# Reading a minibinder's interface with an SCP domain protein

Our target was an SCP domain-containing protein from a flowering plant: MTIGLIASLFISLSRGYETSSDMVQHFLDSHNQARAKVGVPPLKWEPLLATYARVYSNQRRGDCQLIHSTSPYFGENIFWGQGSHWSARDAVEAWVREEQDYHYETNTCSGPDCTHYTQLVWRNTQMVGCAKIICNSGDTFVTCEYYPPGNYVGSRPY

Our starting design was a minibinder of 64 residues: QFRDDPEDIAPIAQDPEAAAILAEDDGTLSRAERRQRRLRARVAYYLRKYFGVSLEDLLAEEAQ

In silico complex, binder last:
Amino acid sequence: MTIGLIASLFISLSRGYETSSDMVQHFLDSHNQARAKVGVPPLKWEPLLATYARVYSNQRRGDCQLIHSTSPYFGENIFWGQGSHWSARDAVEAWVREEQDYHYETNTCSGPDCTHYTQLVWRNTQMVGCAKIICNSGDTFVTCEYYPPGNYVGSRPY
Amino acid sequence: QFRDDPEDIAPIAQDPEAAAILAEDDGTLSRAERRQRRLRARVAYYLRKYFGVSLEDLLAEEAQ
């Protein structure tokens, strides 16, 4: 009985349970891995941005729509995934994947959108704060806020 | 296009909580501390403007 309880808890943890401190580290590490690849300084976690991201994500809980919060002072990446299994790493990797469509030499995008990637690797952005929630539908909604904001039209991220 | 510029804080000062945060700068803050204070004021402003919630109240709840 005791061994079975310990094994069951261990299996649950290894099958993708994500603690709040793990989630912060997963958001930050995934960002900074992509930033290191292009030689820009790592982001620092900013709890104020995470607080804003949490409050905004909770406003989306009822409809889970990919709508920006419209703050002119923060950069913002948002993610939606069907179902509750999407991790912090999954959301960030979806944004990083836009790199395959981003063409640095011309500062152009050959896909539908590269702006999540370009904000993520924006050299002058120093801070990030994120939140993940499960919407009423059971779908996953993720918001990351960035300061200073990036994605100035006509400028390269690095 | 957004730019972080000291003149851009004028609308932020309309919110009493954000104004109080900005007023705490007595001229002795470093550039980094001033940037952090402006960030806090902006967060407070947009939390109230868009969501009707106080940053101070949220932080007090987290401290409990």
């Amino acid at each position: 009985m005791t061994i079975g309880l310990i094994a069951s808890l261990f299996i649950s943890l290894s099958r993708g349970y994500e603690t709040s401190s793990d989630m912060v580290q997963h958001f930050l590490d995934s960002h900074n891995q992509a930033r290191a690849k292009v030689g820009v300084p790592p982001l620092k976690w900013e709890p104020l941005l995470a607080t804003y991201a949490r409050v905004y994500s909770n406003q989306r809980r009822g409809d889970c729509q990919l709508i920006h919060s419209t703050s002119p002072y923060f950069g913002e990446n948002i993610f939606w995934g069907q179902g509750s299994h999407w991790s912090a790493r999954d959301a960030v990797e979806a944004w990083v994947r836009e790199e395959q469509d981003y063409h640095y030499e011309t500062n152009t995008c050959s896909g539908p959108d590269c702006t999540h990637y370009t904000q993520l690797v924006w050299r002058n952005t120093q801070m990030v704060g994120c939140a993940k929630i499960i919407c009423n539908s059971g779908d996953t909604f993720v918001t990351c806020e960035y300061y200073p904001p990036g994605n100035y039209v006509g400028s390269r991220p690095y | 296009q957004f730019r972080d510029d000291p003149e851009d804080i004028a609308p932020i000062a309309q919110d009493p909580e954000a104004a109080a945060i900005l007023a705490e700068d007595d001229g002795t803050l470093s550039r980094a501390e001033r940037r952090q204070r402006r960030l806090r004021a902006r967060v407070a402003y947009y939390l109230r403007k868009y969501f009707g919630v106080s940053l101070e109240d949220l932080l007090a709840e987290e401290a409990q």

Let's get to know the site. A target helix presented L48, Y52, V55 and Y56, with the charged E46 and R54 nearby. Beside it lay a loop carrying S71, P72, Y73 and F74, and a strand carrying Y147. The binder met this largely hydrophobic surface mainly through its third helix.

Structures and outcomes alike came from computational prediction, with no experimental confirmation. Each step was built on, and compared with, the best design so far, which I'll call the baseline.

## The binder's N-terminal loop

In the first step, F2L made predicted binding no different. The phenylalanine had no consistent partner, whereas leucine lay against target T115 and V153. Binder Y50 also reached target T70 and S71, but these additions brought no clear benefit, and the baseline stood.

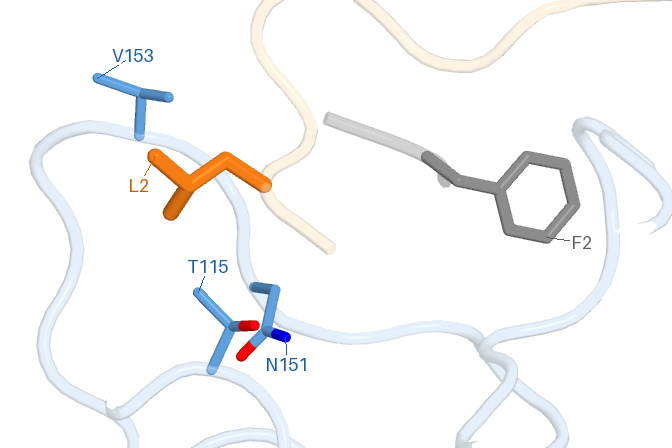
F2L is shown with the old binder laid onto the new pose, the old side chain gray, the new one orange, and target T115, N151 and V153 blue. Throughout, dashed lines are the polar contacts of just the one model drawn; the description keeps to bonds found in a majority of the models.

Under F2I, the computed affinity hardly moved. Isoleucine touched the same target residues as leucine, so the position of the branch seemed to matter little.

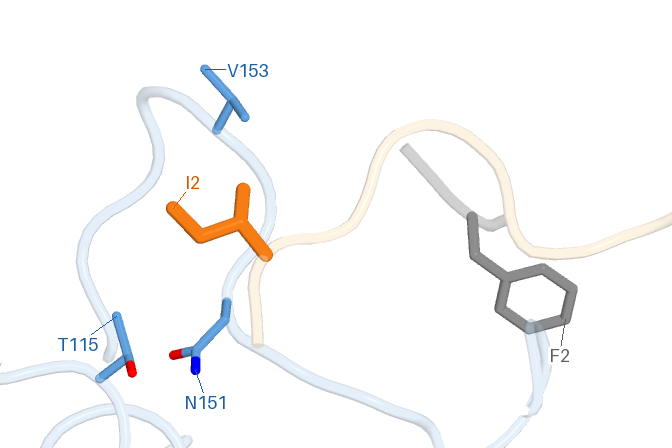
F2I is overlaid beside target T115, N151 and V153.

The F2V variant also showed essentially unchanged binding in the prediction. The shorter valine reached only target V153. None of these aliphatic side chains offered an advantage, and F2 stayed.

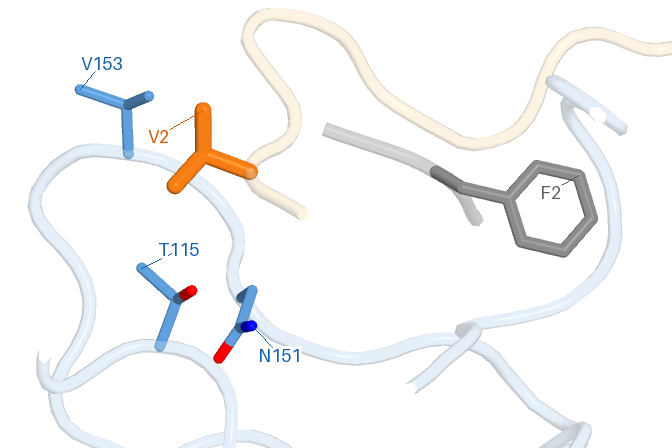
F2V is overlaid near target T115, N151 and V153.

## The third helix

Next came Y46D, and what we got was an improvement in predicted binding. The tyrosine had rested against target Y52, P72 and Y73. Aspartate kept the Y52 contact and formed a hydrogen bond to target S71, although binder R42 lost its bond to target Y147. My reading is that a small polar side chain suited the space beside that serine better than a bulky ring. Y46D entered the baseline.

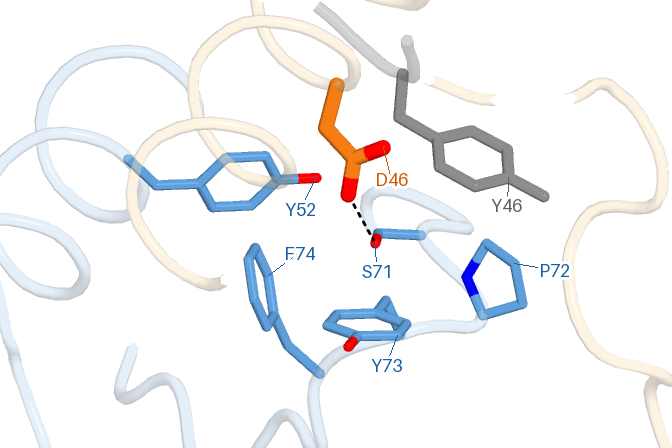
Y46D is shown among target Y52, S71, P72, Y73 and F74.

L39I made modelled binding weaker. Leucine had sat among target E46, L48, F74 and Y147, and isoleucine gave up E46 and F74 while picking up M127. Binder R42 also lost target F74, and new hydrogen bonds elsewhere did not compensate. Branching close to the backbone probably fitted this hydrophobic patch less well, so we kept L39.

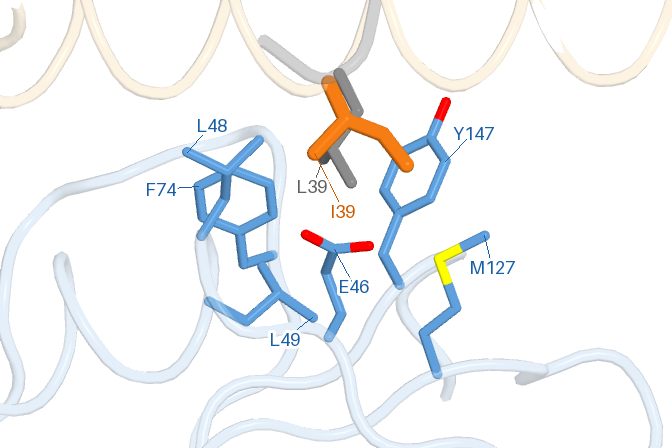
L39I is shown with target E46, L48, F74, M127 and Y147.

## The flanking helices and N-terminal loop

Under E7D, in the binder's first helix, the expected affinity stayed about level. Glutamate had touched target Y73, and the shorter aspartate had no lasting contact. That interaction was apparently worth little, and the baseline was unchanged.

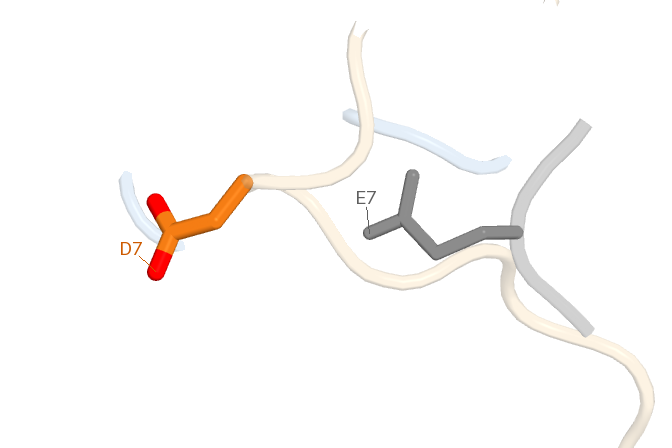
E7D is overlaid with no target residue close enough to draw.

The L58V variant, in the fourth helix, showed better predicted binding. Both side chains leaned on target V55, so the local contact does not explain the gain. Elsewhere, binder E62 reached target T51, binder Y50 reached target P72, and binder R3 made a backbone hydrogen bond with target V153. Perhaps the smaller residue let the binder settle more closely. We carried L58V forward.

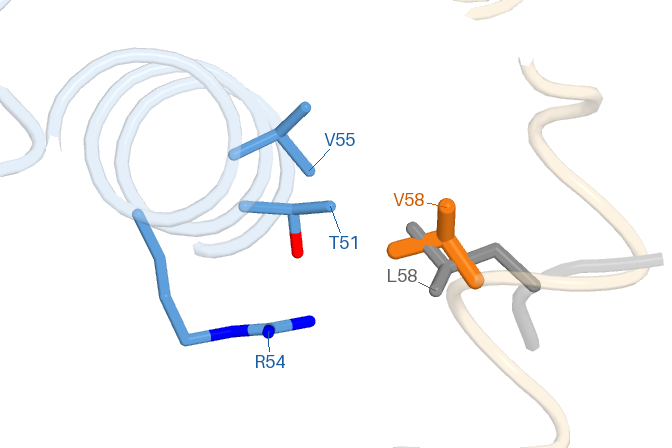
L58V is shown beside target T51, R54 and V55.

With D5T, in the N-terminal loop, we got no real shift in computed binding. Aspartate and threonine each just grazed target Y152, which suggests the charge mattered little here. D5 remained.

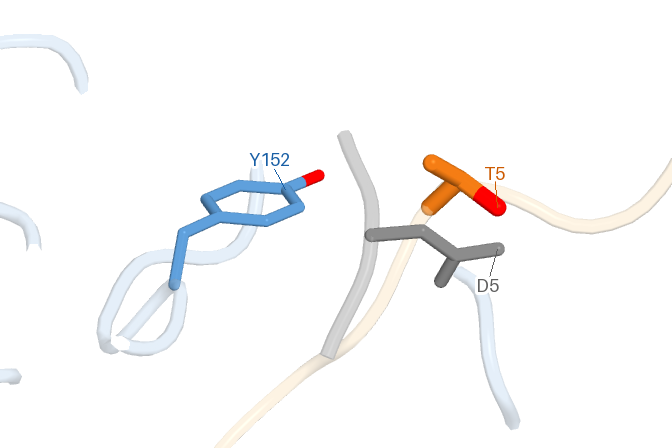
D5T is shown near target Y152.

## Facing the target's aromatic residues

R42W, in the third helix, made predicted binding weaker. Tryptophan lay against target Y73 and F74, just as arginine had. Binder P6 and R35 gained contact with target Y147, but binder Q1 lost its hold on target H68, T115 and N151. A rigid ring may have been harder to accommodate than flexible arginine, whose charge can also pair well with aromatic faces. R42 stayed.

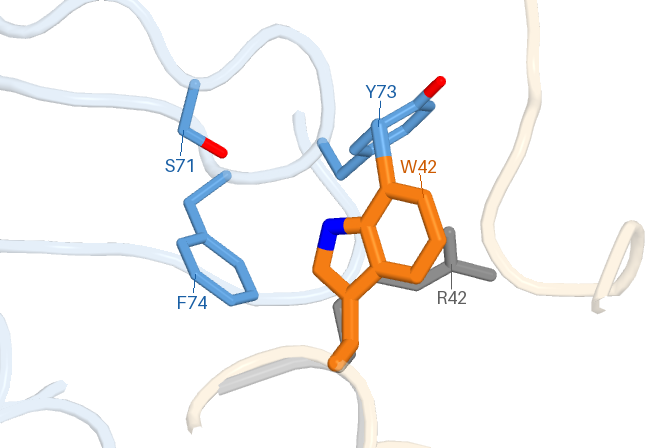
R42W is shown against target S71, Y73 and F74.

Under D46Y and V53W together, the modelled affinity moved downward. The restored tyrosine regained target P72 and Y73 but gave up the bond to S71, and binder Y50 slipped off target S71 and P72. At binder loop position 53, valine had brushed target V55, and tryptophan only brushed V55 and Q59. The decline agreed with our earlier result at position 46, though the tryptophan may have contributed. Neither mutation was kept.

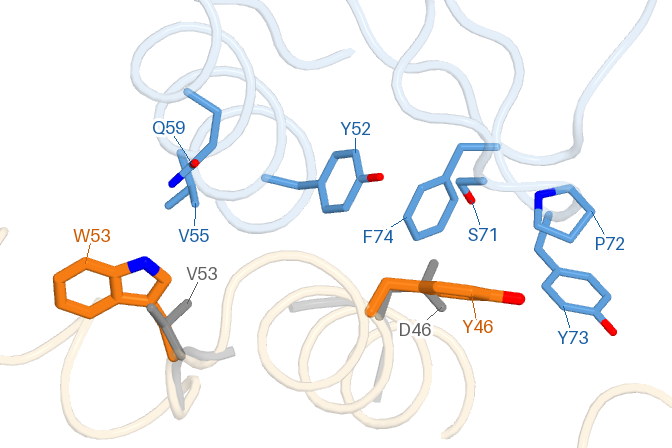
D46Y and V53W are shown with target Y52, V55, Q59 and the loop from S71 to F74.

The variant combining D46T and F51I showed about the same predicted binding. Threonine touched target Y52, S71 and F74 without aspartate's hydrogen bond, while isoleucine kept phenylalanine's partners, target Y52, V55, Y56 and Q59. Small size might therefore matter more at binder position 46 than that particular bond, although one mutation could have masked the other. The baseline held.

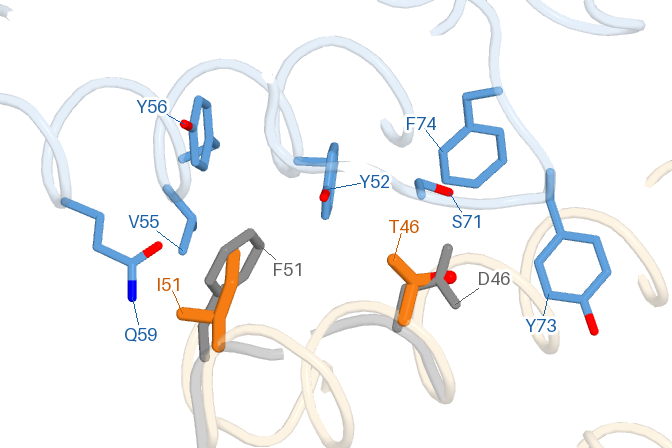
D46T and F51I are shown with target Y52, V55, Y56, Q59, S71 and F74.

## Around target L48 and the rim

Then came R40V, in the third helix, and we got a large decline in predicted binding. Valine still touched target L48, as arginine had, but binder Q36 lost its hydrogen bond to target E46. The long arginine may have covered L48 more fully while offering a positive charge near E46, and valine is also a poorer helix former. We kept R40.

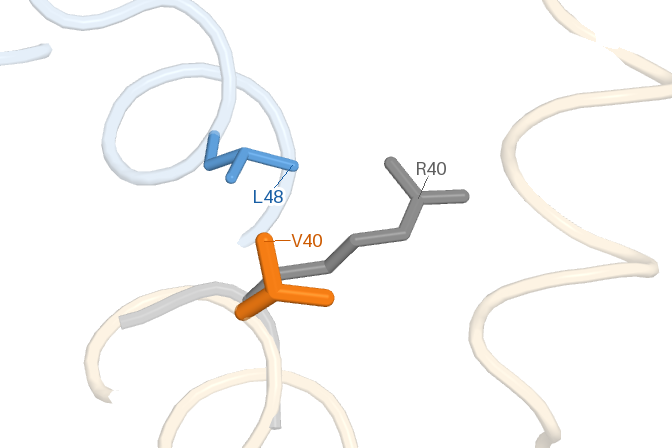
R40V is shown beside target L48.

D5E made computed binding no different to speak of. Glutamate lost even the glancing contact that aspartate had with target Y152. As with threonine, the position seemed peripheral, and the mutation was left behind.

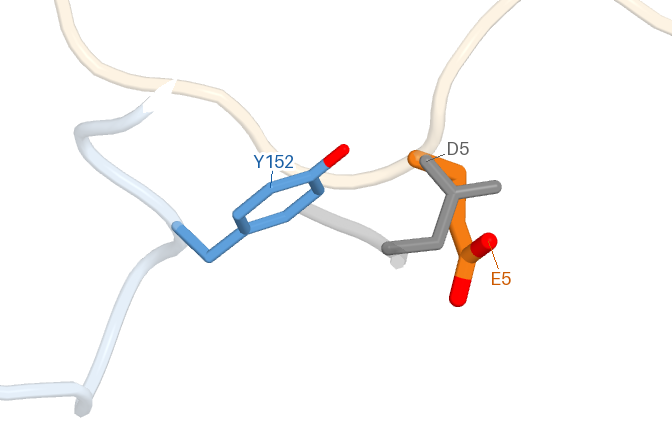
D5E is shown near target Y152.

Under P6L and Q36N, in the first and third helices, the expected affinity scarcely moved. Leucine lost proline's faint contact with target Y152, and binder Q1 let go of the target. Asparagine only skimmed target E46 and L48, without glutamine's hydrogen bond to E46. That suggests losing this bond was not the main trouble with R40V. Neither mutation joined the baseline.

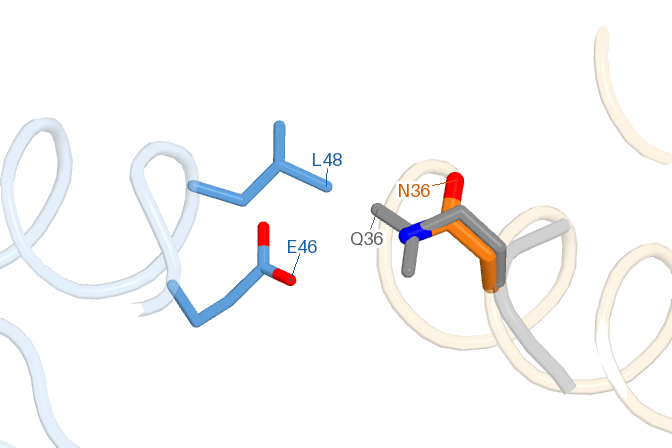
Q36N is shown with target E46 and L48.

## Around target Y73 and Y147

The Y45W variant, in the third helix, showed poorer modelled binding. Tyrosine had no regular partner, while tryptophan reached target Y73. Binder R42 regained its bond to target Y147 but lost F74, and binder Y50 lost target S71. The larger ring may have made its contact at its neighbors' expense, and Y45 stayed.

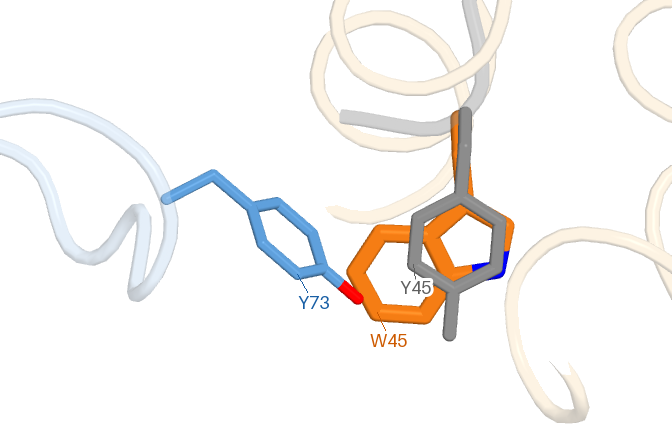
Y45W is shown beside target Y73.

With R3L and P11I together, we got an improvement in predicted binding. In the N-terminal loop, arginine had made hydrogen bonds to the backbone of target P72, F74, N151 and V153 and had rested on P149 and Y152. Leucine instead lay against target Y147. The pose shifted, binder F2 came onto target Y73 and P149, and binder Q1 lost its contacts. Position 11 had no consistent target contact before or after, though replacing proline may have steadied the first helix. Hydrophobic packing plausibly made up for the lost bonds, but neither mutation can take the credit alone. Both entered the baseline.

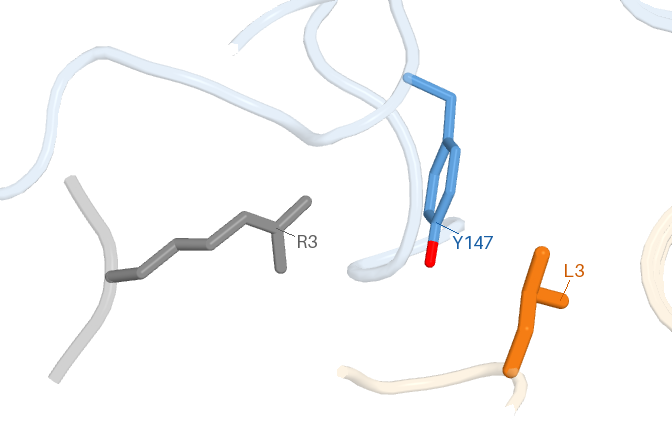
R3L is shown beside target Y147, with the old binder laid onto the new pose.

## The whole interface

The best design carried R3L, P11I, Y46D and L58V, and its predicted binding was far better than the start's: QFLDDPEDIAIIAQDPEAAAILAEDDGTLSRAERRQRRLRARVAYDLRKYFGVSLEDVLAEEAQ

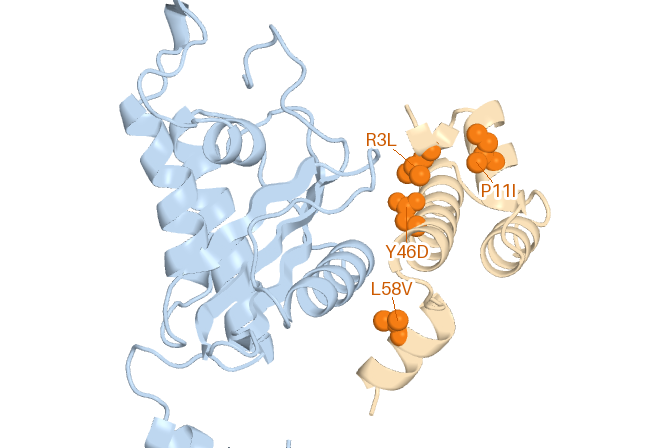
The final complex is shown with the target pale blue, the binder pale orange, and side chains that differ from the start as orange spheres.

So what did this target want? The predictions favored a helix laying hydrophobic side chains across target L48, Y52, V55 and F74. In the confidently modelled final interface, these were binder L39, V43, L47 and F51, supported by L55 and a compact V58 from the next helix. At the edges, binder E62 formed a salt bridge with target R54, and binder D8 a hydrogen bond with target Y73.

On the binder, the predictions preferred leucine at 39, arginine at 42 and especially at 40, and a small polar residue at 46 facing target S71. They also favored leucine at 3 paired with isoleucine at 11, and were largely indifferent to the changes tried at 2, 5 and 7 before the pose shifted. What they argued against was a β-branched residue at 39 or 40, tyrosine at 46, and tryptophan at 42 or 45, however inviting the target's aromatic loop might look.